# Substitutions in a nanobody against a DUF386 protein

The surface this nanobody covers combines short helices, neighbouring loops and a little strand, and it mixes aromatic, aliphatic and polar side chains. It belongs to a DUF386 domain-containing protein from a Verrucomicrobiota bacterium. All structures and binding effects here are computed rather than measured, and they may be mistaken.

Target sequence: MLRKGFCKCFSRDFYTPVILDNLTEASCYYWVHNSLPTAFAWLGSYDPATPVGRYEIDGSGLLAIVSRYRTAPVAEKKWETHRLHGDIQFMVSGSELIGYAPRESLIIRTPYDDGRDAEFYEPPVGVGSSFTLGDGSFAIFLPQDGHQPGIMLGTPAEVHKVVIKFRL

Starting nanobody: QVQLVESGGGLVRTGGSLRLSCAASGSGSGFYGFKWYRQAPGLQREWIATIYFFFGPLYASSVEGRFTGSRENEETVYLYLNNLEPEDTAVYYCEVWDARSLKTYWGQGTQVTVSS

Folding the sequences together gives this model.
């Protein structure tokens, strides 16, 4: 029996301080934002038959974006950050690589667009890392987290992913 | 029960500086950081900074480079406001989220007024 309040926190790499864990450990990250308990409860009861689309999570101001797509070569994927929202990116089924680099190390390619809440960057040279987002795992991206999602693992493959956006 | 008190607001000229503080009192023990917000008259409350204990601070783009947050201890944080502009005139609030009790606490706010 696991005790309430005890967390097995993910050990962070000195060079890639990204939040990445299995959904079973979600309560370890409630400190990030007061919307996270609601967001993770929604993910915990998520129906895999849910159609692609955008869903407002009741009474919370959270937006869930349900997507199905094929992963693609790294050169086709963009580096981005957001200023007004944090992301929880949860893999329902499939796997993708996500590139990671601190925003401060990235060179702006496309300036921030208020309408999209997004800024885009040149691919980094000599900095950054990547990690796999696989079945039942989530990552949390904050404004300092430059990320390049949707990268294939060898060959293109189908993924079913949910992104929950929480306003900062 | 947790209570938050902001202080350090006041009247300052354009280009001036202020230091705001937020002090928590009570029995809260699940704090991992403090958030700063501001609200100008007739506008929505705007997030401006988060001071985490385990991460570096986050800043809204409207204040990045001019405002700096710091932590004195688990109960007190500061927000240094530099190069103030009339657009920075607002009531400034702090907020703490207790991840153990799942409760959010707000202060009553401190007024900052920037004159031209």
């Amino acid at each position: 029996m696991l005790r309430k309040g005890f967390c097995k926190c993910f050990s962070r790499d000195f060079y890639t301080p990204v939040i990445l864990d299995n959904l079973t450990e979600a309560s370890c990250y409630y400190w990030v934002h007061n919307s996270l308990p609601t967001a993770f409860a929604w993910l915990g009861s998520y129906d895999p038959a849910t159609p692609v689309g955008r869903y407002e999570i009741d009474g919370s101001g959270l937006l869930a974006i349900v997507s199905r797509y094929r992963t693609a070569p790294v050169a086709e994927k963009k580096w981005e950050t957001h200023r007004l929202h944090g992301d929880i990116q949860f893999m329902v089924s499939g796997s993708e690589l996500i590139g990671y680099a601190p925003r401060e190390s990235l060179i702006i390619r496309t300036p921030y667009d208020d309408g999209r809440d997004a800024e885009f960057y040149e691919p980094p040279v000599g900095v950054g890392s990547s990690f796999t987002l696989g079945d039942g795992s989530f990552a949390i991206f904050l404004p300092q987290d430059g990320h390049q999602p949707g990268i294939m693992l060898g060959t293109p493959a189908e993924v079913h992913k949910v992104v929950i956006k929480f306003r900062l | 029960q947790v209570q938050l008190v902001e202080s350090g607001g006041g009247l300052v000229r354009t280009g001036g500086s202020l230091r705001l503080s937020c002090a928590a009192s009570g029995s809260g023990s699940g704090f991992y950081g403090f958030k700063w917000y501001r609200q100008a008259p007739g506008l929505q409350r705007e997030w401006i900074a988060t001071i985490y204990f385990f991460f570096g601070p986050l800043y809204a783009s409207s204040v990045e480079g001019r405002f700096t947050g710091s932590r004195e201890n688990e109960e007190t944080v500061y927000l240094y406001l530099n190069n103030l502009e009339p657009e920075d005139t607002a009531v400034y609030y702090c907020e703490v989220w207790d991840a153990r009790s799942l409760k959010t606490y707000w202060g009553q706010g401190t007024q900052v007024t920037v004159s031209s």

Numbering is sequential along each chain and follows no antibody scheme. Each design is built on the reference, meaning the best design so far, and compared with it. The starting nanobody is the first reference.

## Design 1: Gly33→Thr and Tyr52→Phe

Binder Gly33, in CDR1, has no stable contact with the target. Tyr52, in CDR2, lies against target Trp31 and hydrogen-bonds to the backbone of target Val32. With both substitutions, the binder likely ranks above the reference.

The pose shifts. Thr33 hydrogen-bonds to the backbone of target Trp31, and Phe52 meets target Trp31, Val32 and Leu142. Binder Phe31 replaces binder Tyr32 against the tryptophan. A new polar anchor beside a more hydrophobic ring plausibly suits this patch, though their contributions cannot be separated. This design becomes the reference.

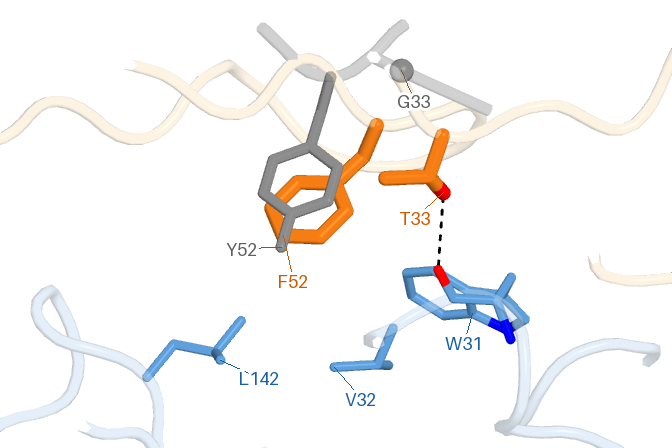
Gly33→Thr and Tyr52→Phe near target Trp31, Val32 and Leu142, with old side chains gray, new ones orange and target residues blue. Each close-up shows one of several predicted models, with close polar atoms joined by dashes; a bond that most other predictions lack is treated as absent in the text.

## Design 2: Phe54→Arg

Binder Phe54, in CDR2, rests against target Phe10 and Trp31. The substitution is expected to weaken the complex.

Arg54 keeps only Trp31, and binder Phe31 loses its contact with that residue. A flexible, charged side chain is probably a poor replacement for a ring among aromatic neighbours. The reference stays.

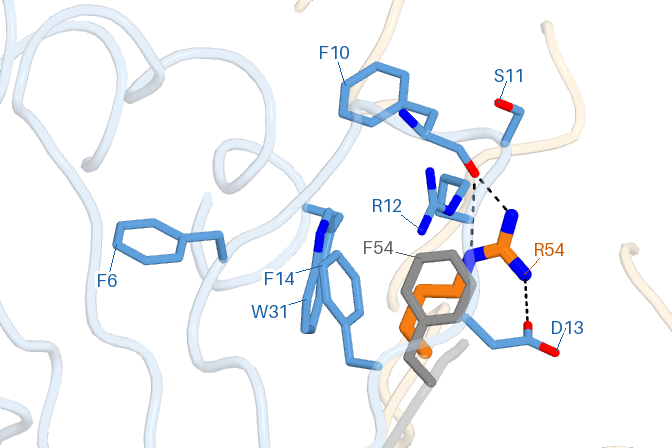
Phe54→Arg with target Phe10, Phe14, Trp31 and nearby residues.

## Design 3: Phe54→Leu and Leu58→Val

Binder Phe54 touches target Phe10 and Trp31, while Leu58, also in CDR2, touches target Leu142 and Pro143. If the binder takes both substitutions, its complex is predicted to form less readily.

Leu54 reaches only Trp31, and Val58 trades target Leu142 for Leu168. The salt bridge from binder Glu64 to target Arg103 also disappears. Both replacements are hydrophobic but smaller, so reach may matter, although either could cause the decline. Neither is kept.

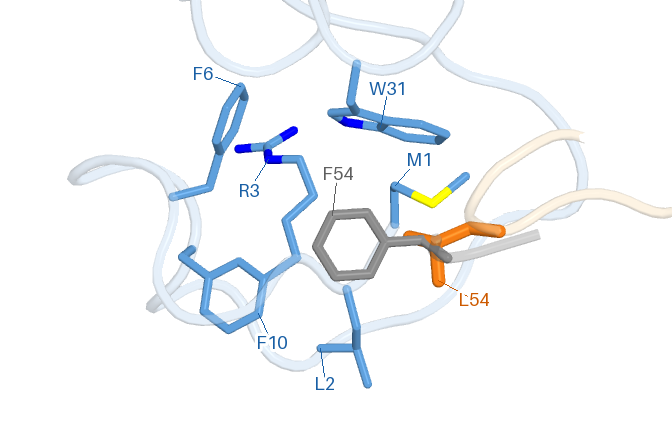
Phe54→Leu with target Phe6, Phe10, Trp31 and nearby residues.

## Design 4: Leu58→Asn and Leu102→Tyr

Binder Leu58 sits against target Leu142 and Pro143, and Leu102, in CDR3, against target Tyr30. Together, these substitutions disfavor binding in the prediction.

Asn58 touches target Pro143 and Leu168, while Tyr102 keeps Tyr30 and adds target Pro37. Binder Phe31 and Phe52 both lose target Trp31. The cost may lie there or in placing an amide among nonpolar residues. The reference is unchanged.

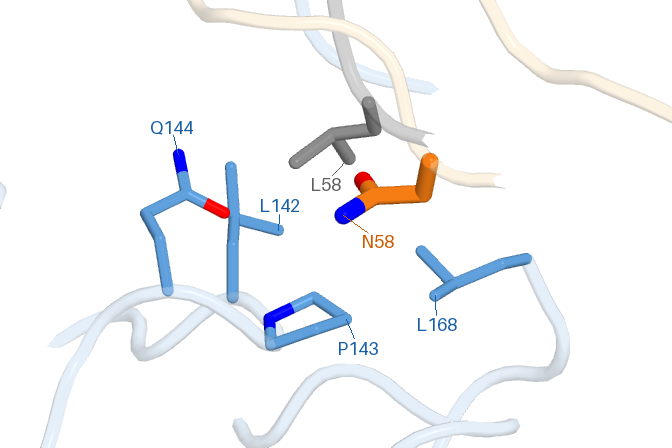
Leu58→Asn with target Leu142, Pro143, Gln144 and Leu168.

## Design 5: Phe31→Asn and Phe54→Arg

Binder Phe31, in CDR1, leans on target Trp31, and Phe54 on target Phe10 and Trp31. This variant is predicted to bind far more loosely than the reference.

The pose moves, leaving Asn31 grazing target Asn34 and Arg54 against Trp31. Binder Phe52 loses target Val32. The drop exceeds that for Phe54→Arg alone, suggesting that the ring at binder position 31 helps seat the nanobody, at least once Phe54 is gone. The pair is discarded.

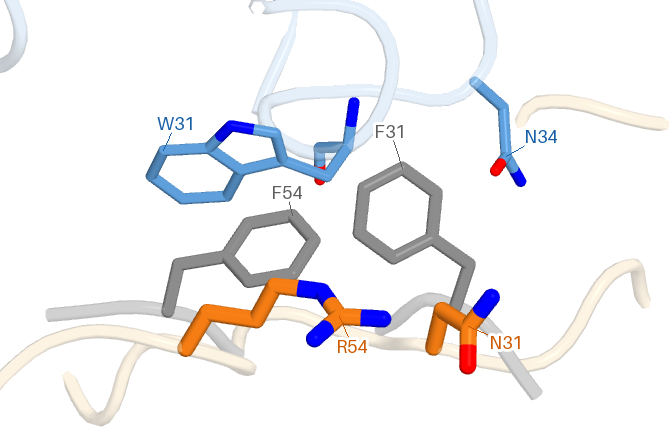
Phe31→Asn and Phe54→Arg near target Trp31 and Asn34, with the old binder laid onto the new pose.

## Design 6: Phe53→Pro

Binder Phe53, in CDR2, makes no lasting target contact. By the model's reckoning, the proline variant is a stronger binder than the reference.

Pro53 fits against target Trp31. Proline stacks well on aromatic rings and restricts the backbone, so it may both add contact and steady the loop. The gain comes despite binder Leu58 losing target Leu142 and binder Ser61 losing its hydrogen bond to target Arg83. This design becomes the reference.

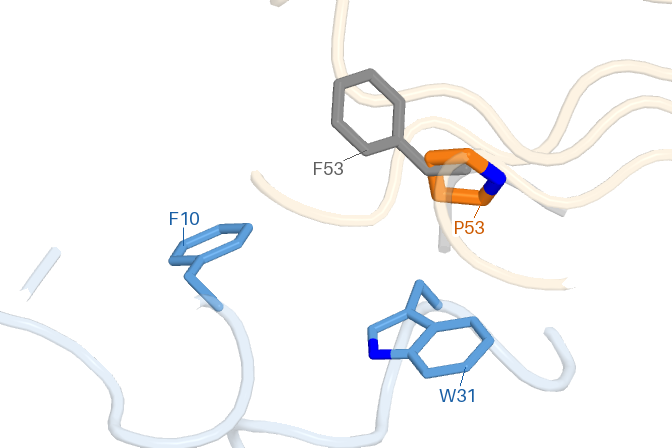
Phe53→Pro with target Phe10 and Trp31.

## Design 7: Phe55→Trp

Binder Phe55, in CDR2, contacts target Phe14, Ile19 and Trp31. With Phe55→Trp, the binder likely ranks alongside the reference.

Trp55 keeps Ile19 and Trp31 and exchanges Phe14 for target Thr16 and Pro17. There seems to be room for a larger ring, but no net benefit. Phe55 stays.

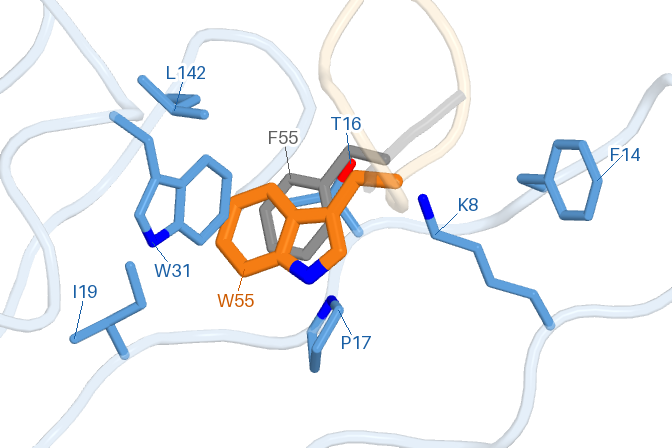
Phe55→Trp with target Phe14, Thr16, Pro17, Ile19 and Trp31.

## Design 8: Lys35→Gln and Glu95→Ser

Binder Lys35, in CDR1, hydrogen-bonds to target His33, and Glu95, in CDR3, only brushes target Asn34. The pair is expected to weaken the complex severely.

No reliable pose emerges, so new contacts cannot be read. Glutamine may be too short to keep the His33 bond, but removing two charges could also disturb the nanobody itself. Neither substitution is carried forward.

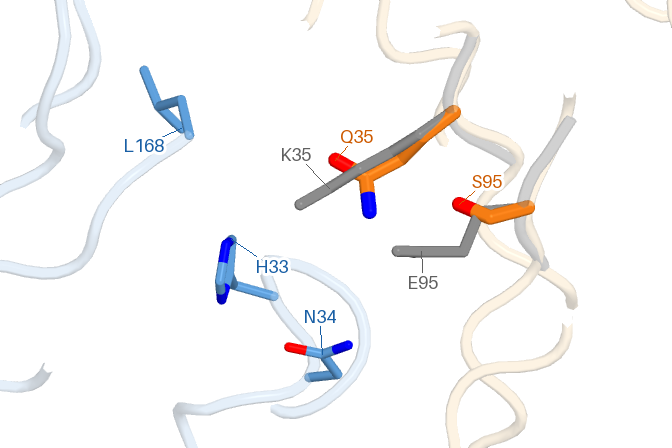
Lys35→Gln and Glu95→Ser near target His33, Asn34 and Leu168, with the variant laid onto the earlier pose.

## Design 9: Phe52→Thr and Leu58→Ile

Binder Phe52 spans target Trp31, Val32 and Leu142, while Leu58 now touches target Pro143 and Leu168. With these substitutions, the complex is predicted to form less readily.

Thr52 retains only Trp31, and Ile58 meets Leu142 and Pro143. Binder Phe54 loses target Phe10, and binder Thr104 loses its hydrogen bond to target Asn34. Threonine probably underfills the ring's space, though the isoleucine may contribute to the loss. The reference holds.

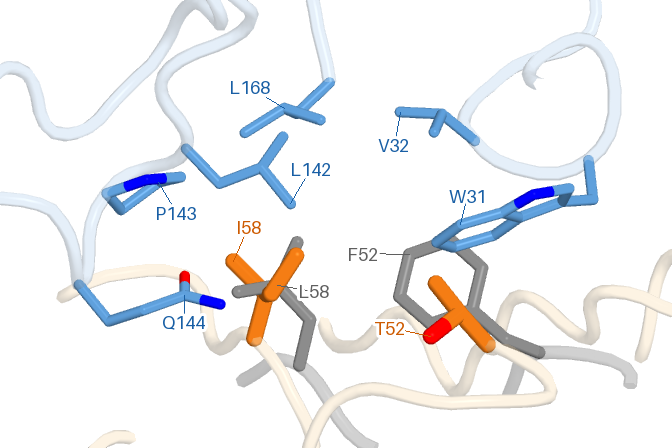
Phe52→Thr and Leu58→Ile with target Trp31, Val32, Leu142, Pro143 and Leu168.

## Design 10: Phe31→Val and Trp97→Gln

Binder Phe31 touches target Phe10 and Trp31. Trp97, in CDR3, hydrogen-bonds to the backbone of target Tyr30 and lies against target Trp31, His33, Asn34 and Pro37. In the model, these substitutions strongly disfavor binding.

The nanobody finds no dependable placement. Removing both rings probably strips away too much complementary surface, but their shares are unknown. Both original residues stay.

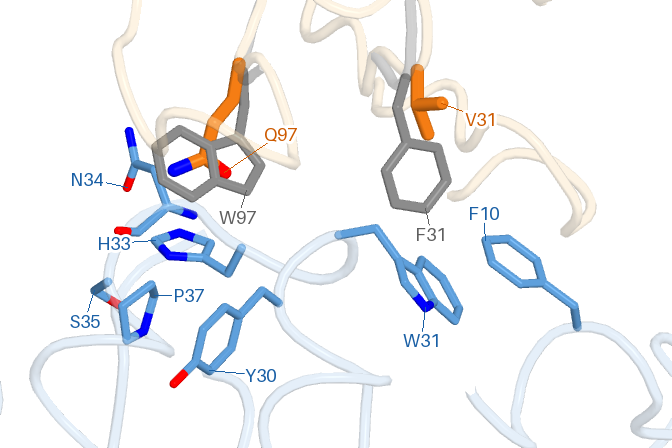
Phe31→Val and Trp97→Gln near target Phe10, Tyr30, Trp31, His33 and Pro37, with the variant laid onto the earlier pose.

## Design 11: Trp97→Lys

This design changes only binder Trp97, which covers target Trp31, His33, Asn34 and Pro37 and bonds to the Tyr30 backbone. The variant is predicted to bind the target far more loosely.

Its pose is too uncertain to interpret. Lysine can donate a hydrogen bond but lacks the rigid, flat face of an indole, as does glutamine, which suggests that the ring is what this site needs. Trp97 is retained.

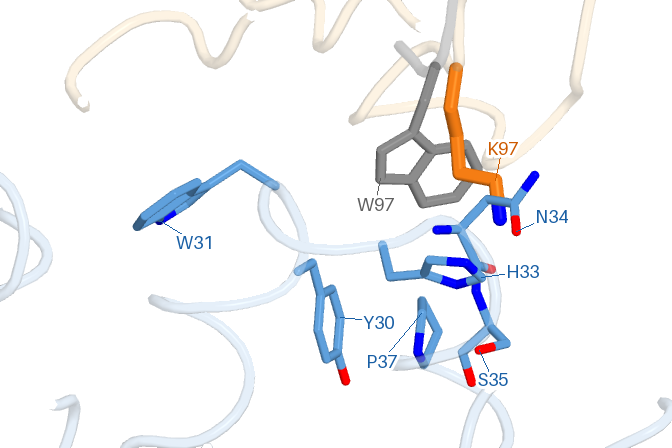
Trp97→Lys near target Tyr30, Trp31, His33, Asn34 and Pro37, with the variant laid onto the earlier pose.

## Design 12: Thr104→Leu

Binder Thr104, in CDR3, hydrogen-bonds to target Asn34. By the model's reckoning, the leucine variant is about as good a binder as the reference.

Leu104 rests against Asn34 without the bond. Either the bond is worth little or the new contact offsets its loss. The reference keeps Thr104.

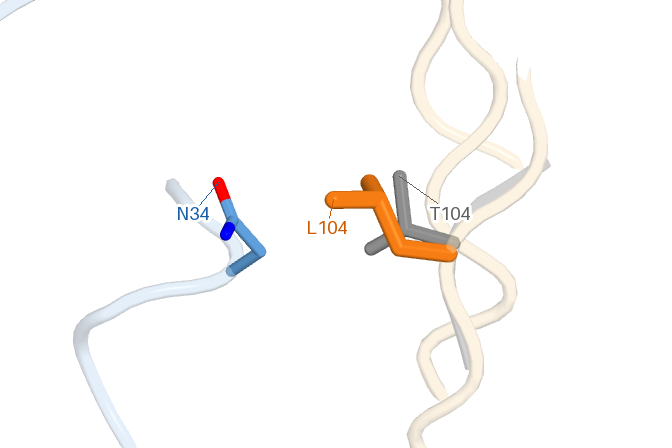
Thr104→Leu beside target Asn34.

## Design 13: Thr33→Ile

Binder Thr33 hydrogen-bonds to the backbone of target Trp31. With Thr33→Ile, the binder likely ranks far below the reference.

The model cannot settle on a pose. Isoleucine is branched like threonine, but is larger and has no hydroxyl. Since the starting nanobody docks with glycine here, crowding probably adds to the loss of the bond. Thr33 stays.

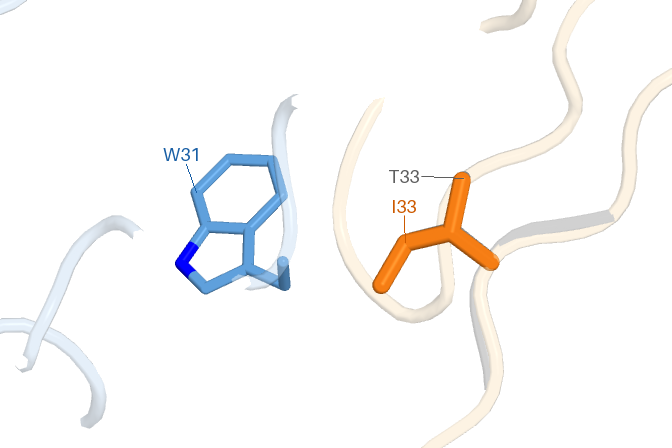
Thr33→Ile near target Trp31, with the variant laid onto the earlier pose.

## Design 14: Glu95→His

Binder Glu95 makes only glancing contact with target Asn34. The substitution is expected to leave the strength of the complex about unchanged.

His95 is similarly peripheral. Binder Thr104 still touches Asn34 but loses its hydrogen bond, and binder Phe31 and Phe54 lose target Phe10, so these particular contacts appear dispensable here. The acid also seems unnecessary, which points toward Lys35 in design 8 without isolating it. The reference is unchanged.

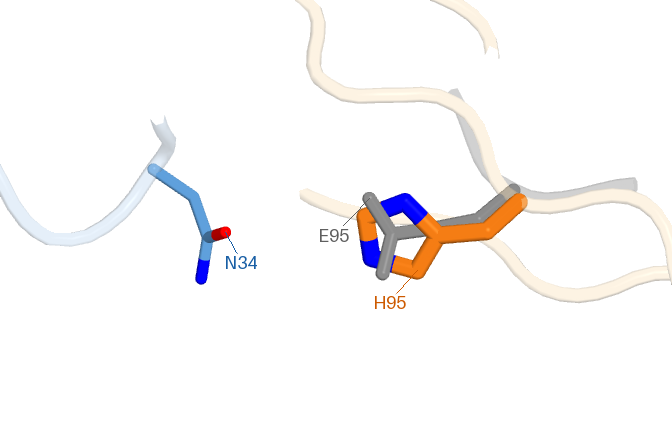
Glu95→His beside target Asn34.

## Design 15: Ser101→Thr

Binder Ser101, in CDR3, has no persistent target contact. If it becomes threonine, the complex is predicted to form about as readily.

Thr101 also stays clear of the target, so the extra methyl group presumably has nothing to engage. The substitution is not kept.

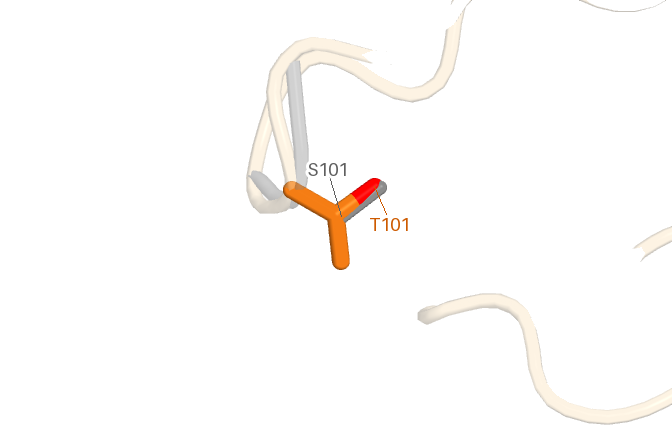
Ser101→Thr, with no target residue close enough to be drawn.

## The final design

Design 6 is the best overall, carrying Gly33→Thr, Tyr52→Phe and Phe53→Pro. It is predicted to bind far better than the starting nanobody, and its interface is modelled with confidence.

Final nanobody: QVQLVESGGGLVRTGGSLRLSCAASGSGSGFYTFKWYRQAPGLQREWIATIFPFFGPLYASSVEGRFTGSRENEETVYLYLNNLEPEDTAVYYCEVWDARSLKTYWGQGTQVTVSS

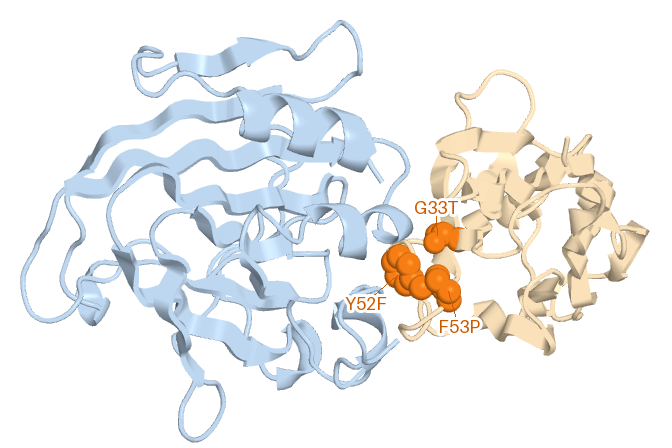
The final complex, with the target pale blue, the binder pale orange and side chains that differ from the start as orange spheres.

## What this target wants

The predictions favor a binder that surrounds target Trp31 with rings: Phe31, Phe52, Pro53, Phe54, Phe55 and Trp97. Single substitutions support tryptophan at binder position 97, proline at 53 and phenylalanine at 54, while 55 accepts either phenylalanine or tryptophan. The case for rings at 31 and 52 rests on paired changes.

Beside this cluster, the predictions favor a small hydrogen-bonding side chain at binder position 33, facing the target Trp31 backbone. Binder Lys35, bonded to target His33, and Leu58, against target Pro143 and Leu168, are worth keeping, though neither is tested alone. Binder positions 95, 101 and 104 each tolerate a substitution without predicted gain.

The changes to avoid, on these predictions, are charged or smaller side chains in place of the contacting aromatic rings, and a bulkier nonpolar residue at binder position 33.